Shaping a nanobody against a HEAT repeat protein

We start with a 116-residue nanobody resting against the helices of a HEAT repeat protein from Actinomycetes. Every structure and binding effect here is computed rather than measured.

Target: MALTLENAIIQLSDRASAKRRSAAKRLRKLADETAGPALLHSLQGEIGDRRTWETQYEMIMALGACGYRPAVGFLAELAKQPTDDTALHLALGDSIVRLRSPQEGFAAPLEWCLDRGDPSLVDGALRAVAALRAVLDAGTVDRVLDFLDPLDPYDGLRFWAAVAATEWPGERVHTFLESCVAGPRADVADAAATSLESRYQS

Starting nanobody, numbered sequentially along the chain: EVKLVESGGGLVQPGGSLRLSCAASGSLSFLFTVGWYRQTPGKQRDLVADINYFDSTHYGDSVKGRFTISRDNTKNTVYLQMNSLKPEDTAVYYCYGEDFDGEDYWGQGTQVTVSS

Structure prediction before any mutation:
């Protein structure tokens, strides 16, 4: 049975982490901003327990999905902390882009993530860029590609850029996608081939 | 859109093993969680096993210790190794995926029959 908005908000306070996680997943799908204050409050309590990273992940993703911009300050502070937890930084990058882009555009939040130099944070940011089909200016595209170019082609960090690049301008993007098609990972190569095909059918 | 296609089902004797595969026609990397559910006639689909983007796994109680889920995003494939099979494991097995926005994707199902 799928929880209603009101019941999912109530369940965010359940003593069982699994139920709090399920509530956050439901609120993420509902994407209703009225859940924002409850999500932020619950996340602030959740972050103190390292055992509940999956619940924290879902709460961060739900904040991004529901568009509750007042959470940005807290998420940015979490993203600045040293991390052994790449899952949380992926969610933080994704949600920061989703929360900031409506008023600031995509360059500012994406550049903020790039300036941190954290691959997990950048990967999450690029996932949001791809999901929102963001068109980036040439300067921002160049910064993204500069970040990705030196990375091991066997890691998966090019995947979301390859997906998002359908919407990006310039010859450098075309070259990037061709190198991904020739690369060693089927997931990256398939995403890049799809983006190349879409770009050709203008 | 991700399309999921199962293979590896069939008839097997009790105590035997099977390996199910699920190939994604899109990229498996679009999915946060991938896994397997099973269904017997007249019943709900039950979780067998899933694995998330960070390789955290979860198993149904009746299969824990006997079944193993794994995935390889570089090959767009999810695997279910089923050992020590019992007649109660007889069901249609569905590959399942959930993307990062919470949308569900289902395969067509493959029959596994454990019978002497």
């Amino acid at each position: 049975m799928a929880l209603t908005l009101e019941n999912a908000i109530i369940q965010l306070s359940d003593r069982a982490s699994a139920k709090r996680r399920s509530a956050a997943k439901r609120l993420r799908k509902l994407a209703d901003e009225t859940a924002g204050p409850a999500l932020l409050h619950s996340l602030q309590g959740e972050i103190g327990d390292r055992r509940t990273w999956e619940t924290q992940y879902e709460m961060i993703m739900a904040l991004g999905a529901c568009g509750y911009r007042p959470a940005v300050g807290f998420l940015a502070e979490l993203a600045k902390q040293p991390t052994d937890d790449t899952a949380l930084h992926l969610a933080l990058g994704d949600s920061i882009v989703r929360l900031r882009s409506p008023q600031e555009g995509f360059a500012a939040p994406l550049e903020w993530c790039l300036d941190r130099g954290d691959p997990s944070l950048v990967d999450g940011a690029l996932r949001a860029v791809a999901a929102l089909r963001a068109v980036l200016d040439a300067g921002t595209v160049d910064r993204v590609l500069d970040f990705l170019d030196p990375l091991d082609p066997y890691d998966g960090l090019r995947f979301w850029a390859a997906v998002a690049a359908t919407e990006w301008p310039g010859e450098r993007v075309h070259t990037f996608l061709e190198s991904c098609v020739a690369g060693p990972r089927a997931d990256v190569a398939d995403a890049a081939a799809t983006s190349l095909e879409s770009r050709y059918q203008s | 859109e991700v399309k999921l296609v199962e293979s590896g089902g069939g008839l097997v004797q009790p105590g035997g093993s099977l390996r199910l595969s699920c190939a994604a026609s899109g990229s498996l990397s679009f999915l946060f969680t991938v896994g397997w559910y099973r269904q017997t006639p007249g019943k709900q689909r039950d979780l067998v096993a899933d694995i998330n983007y960070f390789d955290s796994t979860h198993y149904g109680d009746s299969v824990k210790g006997r079944f193993t889920i794994s995935r390889d995003n570089t090959k767009n494939t999810v695997y279910l190794q089923m050992n020590s099979l019992k007649p109660e494991d007889t069901a249609v097995y569905y590959c399942y995926g959930e993307d990062f926005d919470g949308e569900d994707y289902w395969g067509q199902g493959t029959q596994v029959t454990v019978s002497s």

In CDR1, F30 lies against the target's F159, W160 and V163. In CDR2, F54 meets the target's W53, Y57, A87 and L90. CDR3 rests F100 on the target's R127 and W160, while its E98 and D101 form salt bridges with the target's K25 and R98. Each round makes replacements in the nanobody and compares the result with the baseline, the best design so far.

Round 1. F32Q in CDR1 and G102W in CDR3 rank far higher and become the baseline. Residue 32 trades packing on the target's Y57 for a hydrogen bond to R28. Where glycine only grazed the target's K29, tryptophan covers K25, R28 and K29, whose long stems offer nonpolar surface. Either replacement could account for the gain.

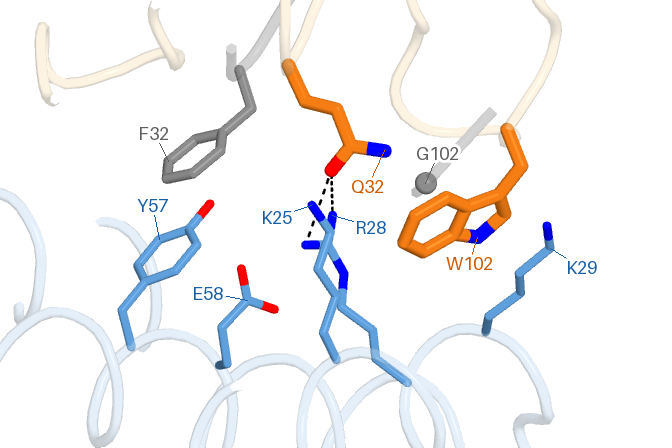
G102W and F32Q near the target's K25, R28, K29 and Y57, with old side chains gray, new ones orange and target residues blue. Only one of the repeated predictions is pictured each time, with dashes for its possible hydrogen bonds; the text goes by what most predictions agree on, which may be fewer bonds.

Round 2. With F54M and S56Y in CDR2, we get a far poorer predicted binder. No reliable pose emerges, so we know only what is removed: a ring suited to the target's W53, Y57, A87 and L90, and a serine hydrogen-bonded to its E54.

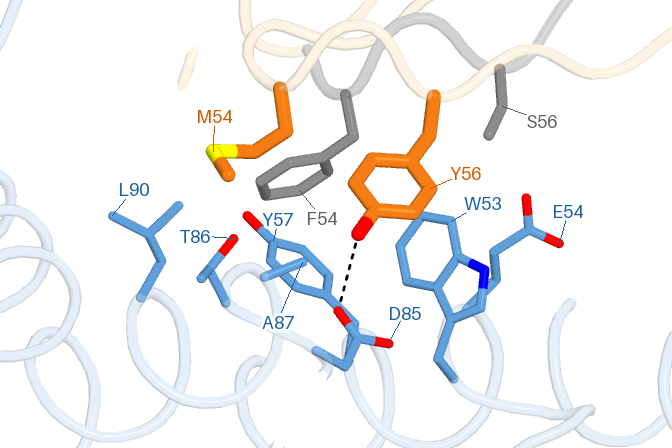
F54M and S56Y beside the target's W53, E54, Y57 and L90.

Round 3. S27R, S29T and T33I in CDR1, plus F100L in CDR3, rank far lower. Both serines sat against the target's F159, and F100 against its R127 and W160. The variant cannot be placed with confidence, and we cannot single out a cause.

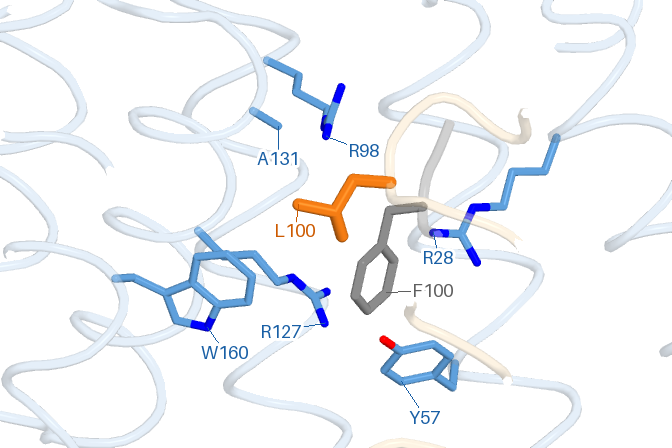
F100L near the target's R127 and W160.

Round 4. W102Y ranks lower. Tyrosine still lies on the target's K25, R28 and K29 and adds a hydrogen bond to E58. However, the nanobody's F100 leaves the target's W160 while regaining a backbone bond to R28. That lost packing may outweigh the new bonds.

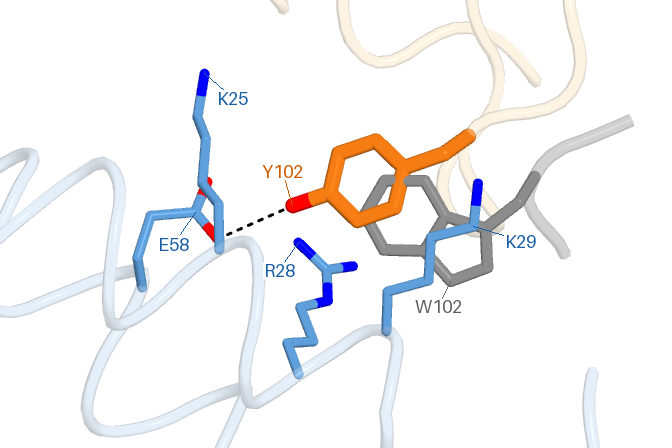
W102Y among the target's K25, R28, K29 and E58.

Round 5. S27N alone gives a far poorer predicted binder, with no dependable pose. Serine fitted against the target's F159 and D187, and I infer that there is little room for more.

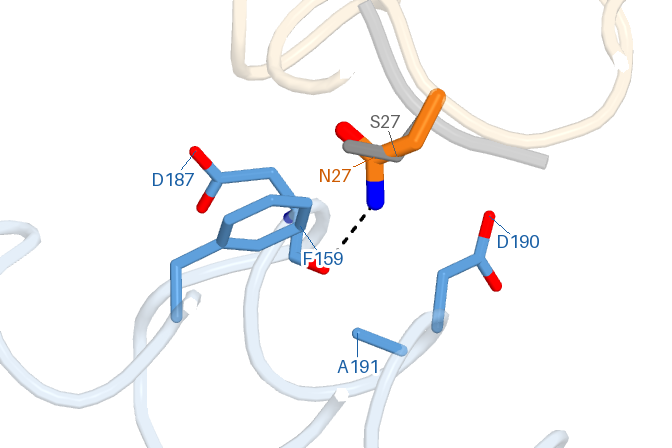
S27N near the target's F159 and D187.

Round 6. W102L ranks higher, and we carry it forward. Leucine keeps the packing on the target's K25, R28 and K29 and adds a backbone hydrogen bond to K29. The nanobody's E98 also recovers a salt bridge to K25, lost in round 1. In this setting, the smaller side chain seems to let the loop settle better.

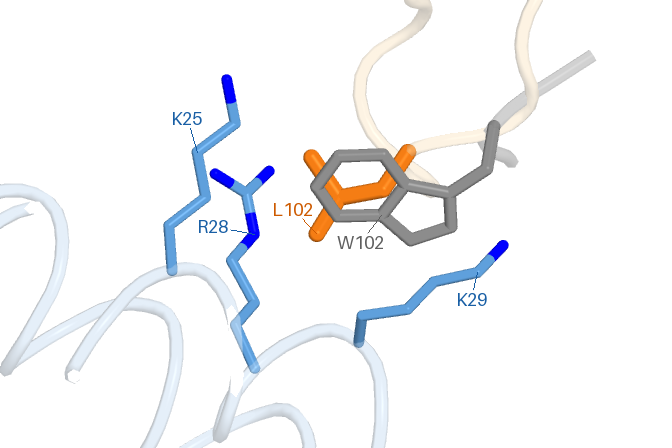
W102L against the target's K25, R28 and K29.

Round 7. T33D in CDR1 leaves the ranking about level, so the baseline stays. Threonine had no steady partner, whereas aspartate pairs with the target's K25. The cost of stripping water from both charges may cancel the benefit.

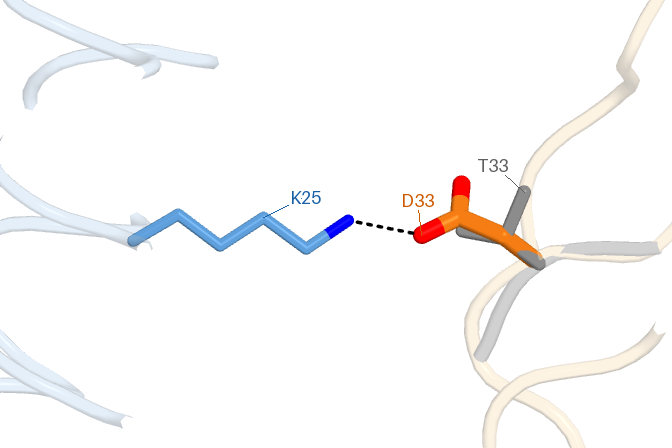
T33D beside the target's K25.

Round 8. Together, F30L, Q32F, D55R and E103V rank lower. Leucine no longer reaches the target's V163, F32 swaps hydrogen bonds with R28 and E58 for packing on Y57, and valine drops a salt bridge to K29. Residue 55 has no steady contact either way. Any of the losses could matter.

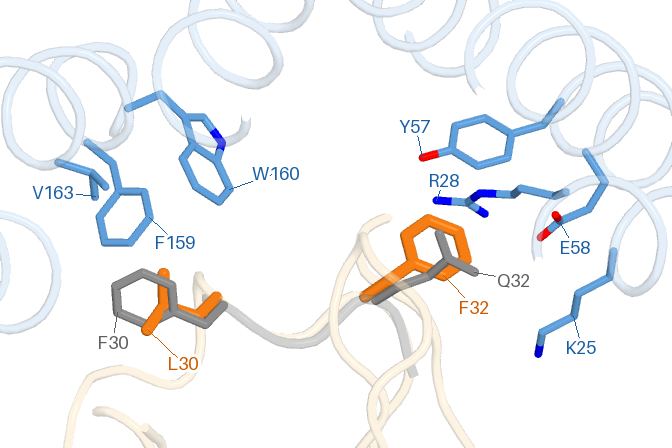
F30L and Q32F near the target's R28, Y57, E58, F159, W160 and V163.

Round 9. D101V in CDR3 makes a poorer predicted binder. The salt bridge to the target's R98 disappears, and valine finds no steady partner in this pose, which probably explains the drop.

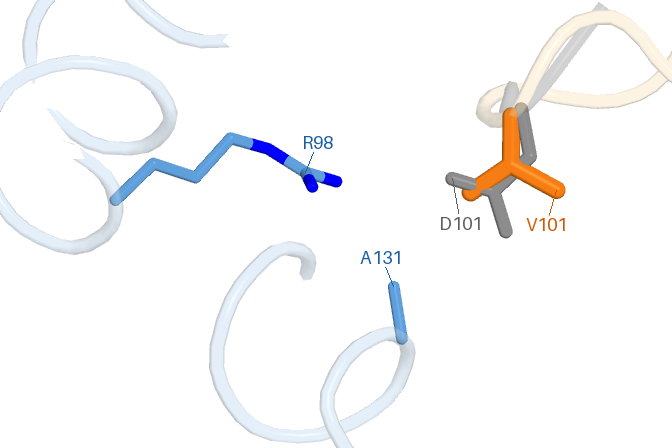
D101V near the target's R98 and A131.

Round 10. For N52R in CDR2, the ranking falls. Asparagine hydrogen-bonded to the target's E54, but arginine makes no lasting contact despite its complementary charge. The nanobody's neighboring Y53 gains contacts, apparently without compensating. Reach and geometry seem to matter more than charge here.

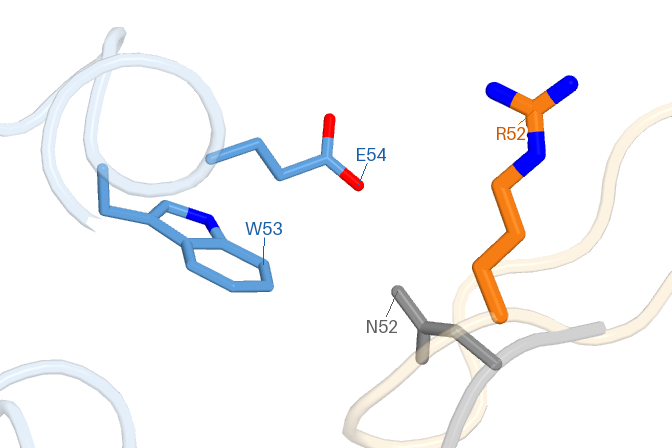
N52R beside the target's W53 and E54.

Round 11. S29G with S56D ranks lower. Glycine gives up a hydrogen bond to the target's D187 and only brushes F159. Aspartate brings negative charge beside the target's E54, where serine made a hydrogen bond, and the nanobody's N52 loses its bond there too. Repulsion is one plausible contributor.

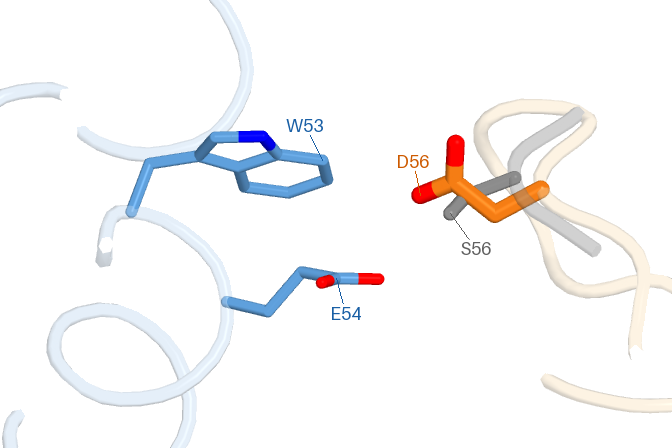
S56D near the target's W53 and E54.

Round 12. Pairing F30V with E103Y yields a poorer predicted binder. Valine touches the target's F159 and W160 but falls short of V163, and tyrosine forfeits the salt bridge to K29. Both losses echo round 8, and again we cannot separate them.

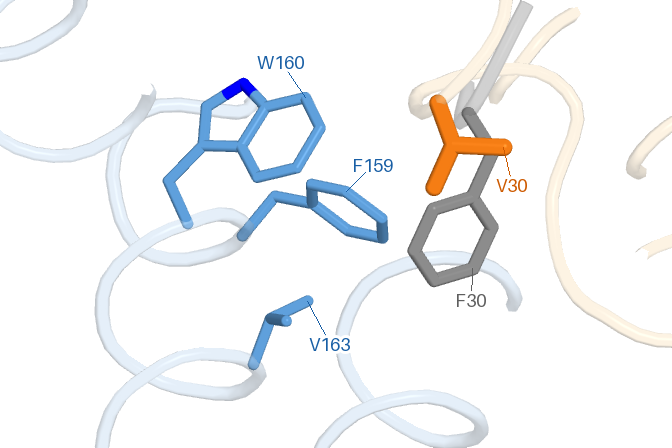
F30V against the target's F159, W160 and V163.

Round 13. Q32K and L102Q rank far lower. Lysine pairs with the target's E58 but sits near the positive K25. Glutamine bonds to K25's backbone while giving up leucine's packing. The nanobody's E98 and D101 also lose their salt bridges, suggesting a wider disturbance.

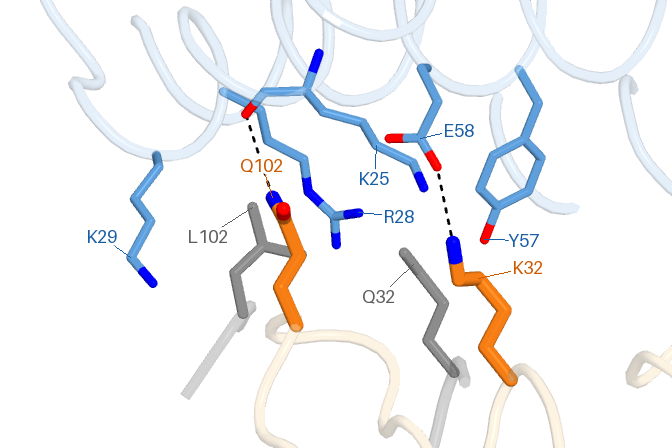
Q32K and L102Q among the target's K25, R28, K29 and E58.

Round 14. F30Y and Q32E produce a better predicted binder, our new baseline. Tyrosine retains the ring's contacts with the target's F159, W160 and V163. Glutamate forms a salt bridge with R28 and both packs and hydrogen-bonds with Y57, although it lies near the negative E58. The two replacements share the result.

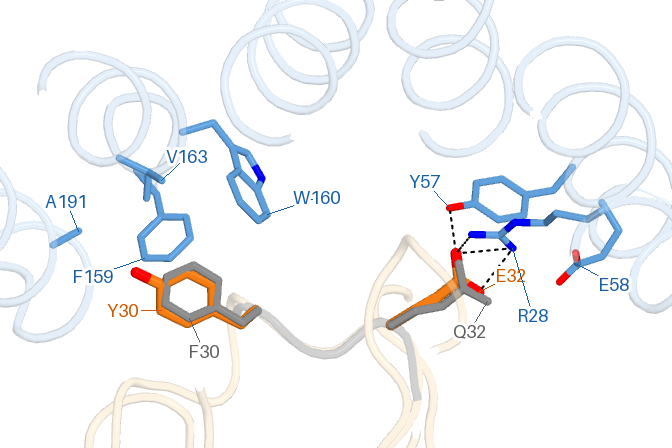
F30Y and Q32E with the target's R28, Y57, E58, F159, W160 and V163.

Round 15. L102W ranks far lower. Tryptophan covers the target's K25, R28 and K29 as leucine did, but the backbone bond to K29 goes, as does the bridge from the nanobody's E98 to K25. This mirrors round 6 and suggests that the large ring fits poorly in this arrangement.

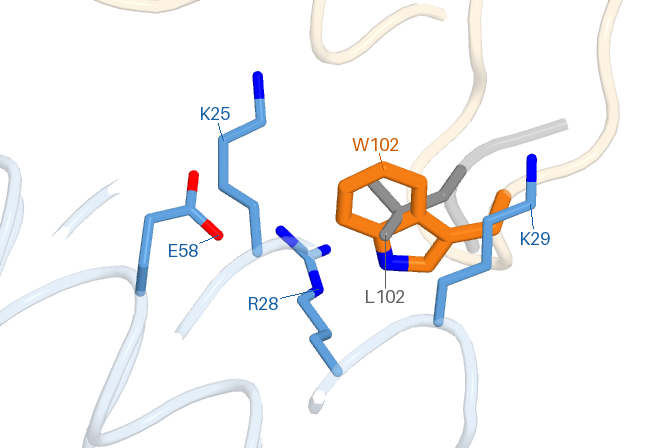
L102W beside the target's K25, R28 and K29.

Round 16. Combining Y30L, E32H, E98Y and L102Y gives a far poorer predicted binder, whose pose is uncertain. The set removes the ring at 30 and the acids paired with the target's R28 and K25, but we cannot apportion the damage.

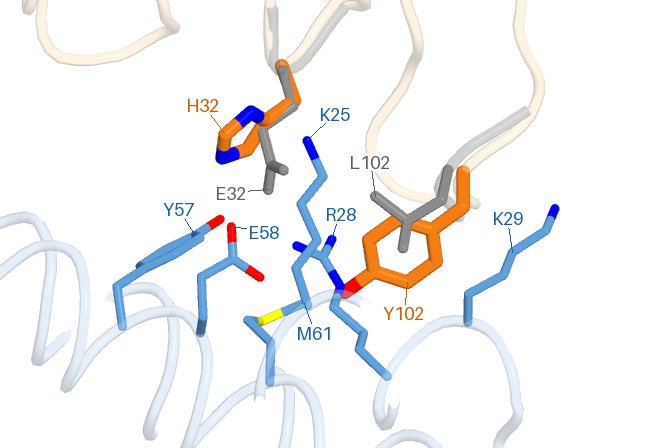
L102Y and E32H, with the variant laid onto the earlier design's pose, near the target's K25, R28, K29 and Y57.

Round 17. E32Q, T33D, D101V and L102W rank higher and become the baseline. Q32 keeps the target's Y57 and no longer sets a like charge beside E58, while D33 takes over the bridge to R28 and adds K25. V101 trades the target's R98 for packing on A131. W102 now reaches M61 and A65, keeping R28 and the backbone bond to K29. Alone, T33D was neutral and D101V and L102W ranked lower, so I infer that the combination permits a different fit.

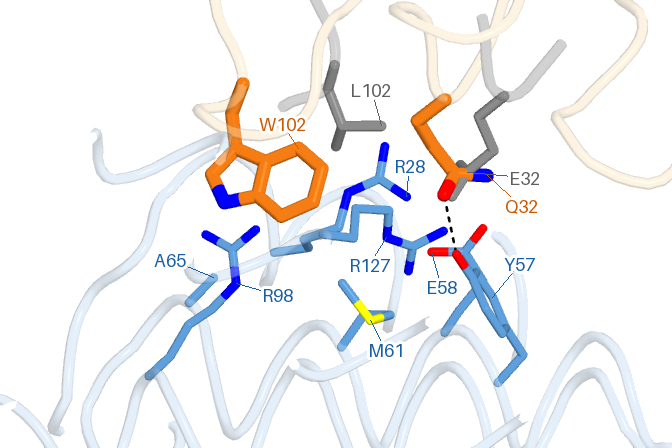
L102W and E32Q near the target's R28, Y57, E58, M61 and A65.

Round 18. With S27I, F54I, F100R and V101T, the design ranks far lower and has no trustworthy pose. Two interface rings go at once, and arginine replaces a residue that lay on the target's positive R127. These are plausible causes, but none is isolated.

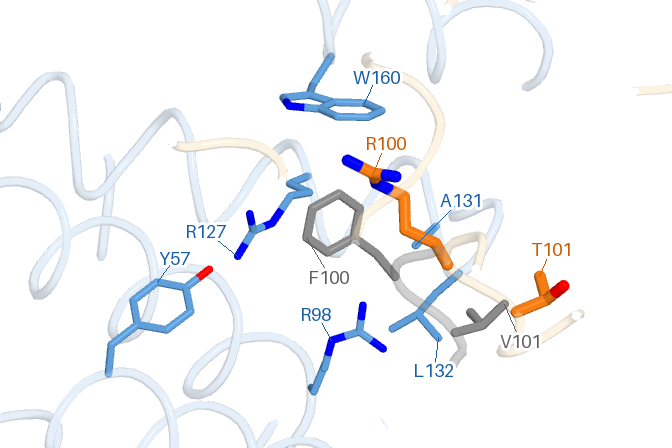
F100R and V101T near the target's R98, R127, A131 and W160.

The best design overall comes from round 17. It ranks far above the start, has a confidently predicted interface, and carries F30Y, F32Q, T33D, D101V and G102W.

Final nanobody: EVKLVESGGGLVQPGGSLRLSCAASGSLSYLQDVGWYRQTPGKQRDLVADINYFDSTHYGDSVKGRFTISRDNTKNTVYLQMNSLKPEDTAVYYCYGEDFVWEDYWGQGTQVTVSS

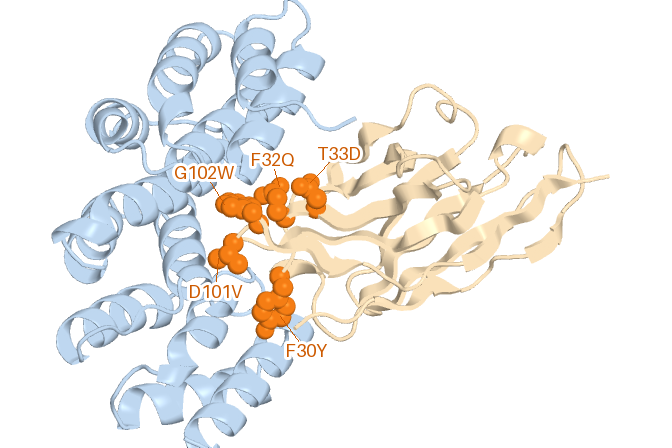
The final complex, with the target pale blue, the nanobody pale orange and side chains that differ from the start as orange spheres.

So what does this target want? The predictions favor aromatic rings at nanobody position 30, against the target's F159, W160 and V163; at 54, against W53, Y57 and A87; and at 100, against R127 and W160. These rings were only ever changed alongside other replacements, so that evidence is indirect.

They also favor acids facing the target's K25, R28 and K29, supplied by the nanobody's D33, D50, E98 and D104. Position 32 suits glutamine or glutamate beside the target's Y57, and 52 suits asparagine bonded to its E54. Positions 101 and 102 depend on their surroundings: aspartate and leucine do better in the earlier fit, while valine and tryptophan work once they reach the target's A131, M61 and A65.

The predictions argue against enlarging S27 or putting arginine at 52 and, more tentatively, against lysine at 32, an acid at 56 or glutamine at 102.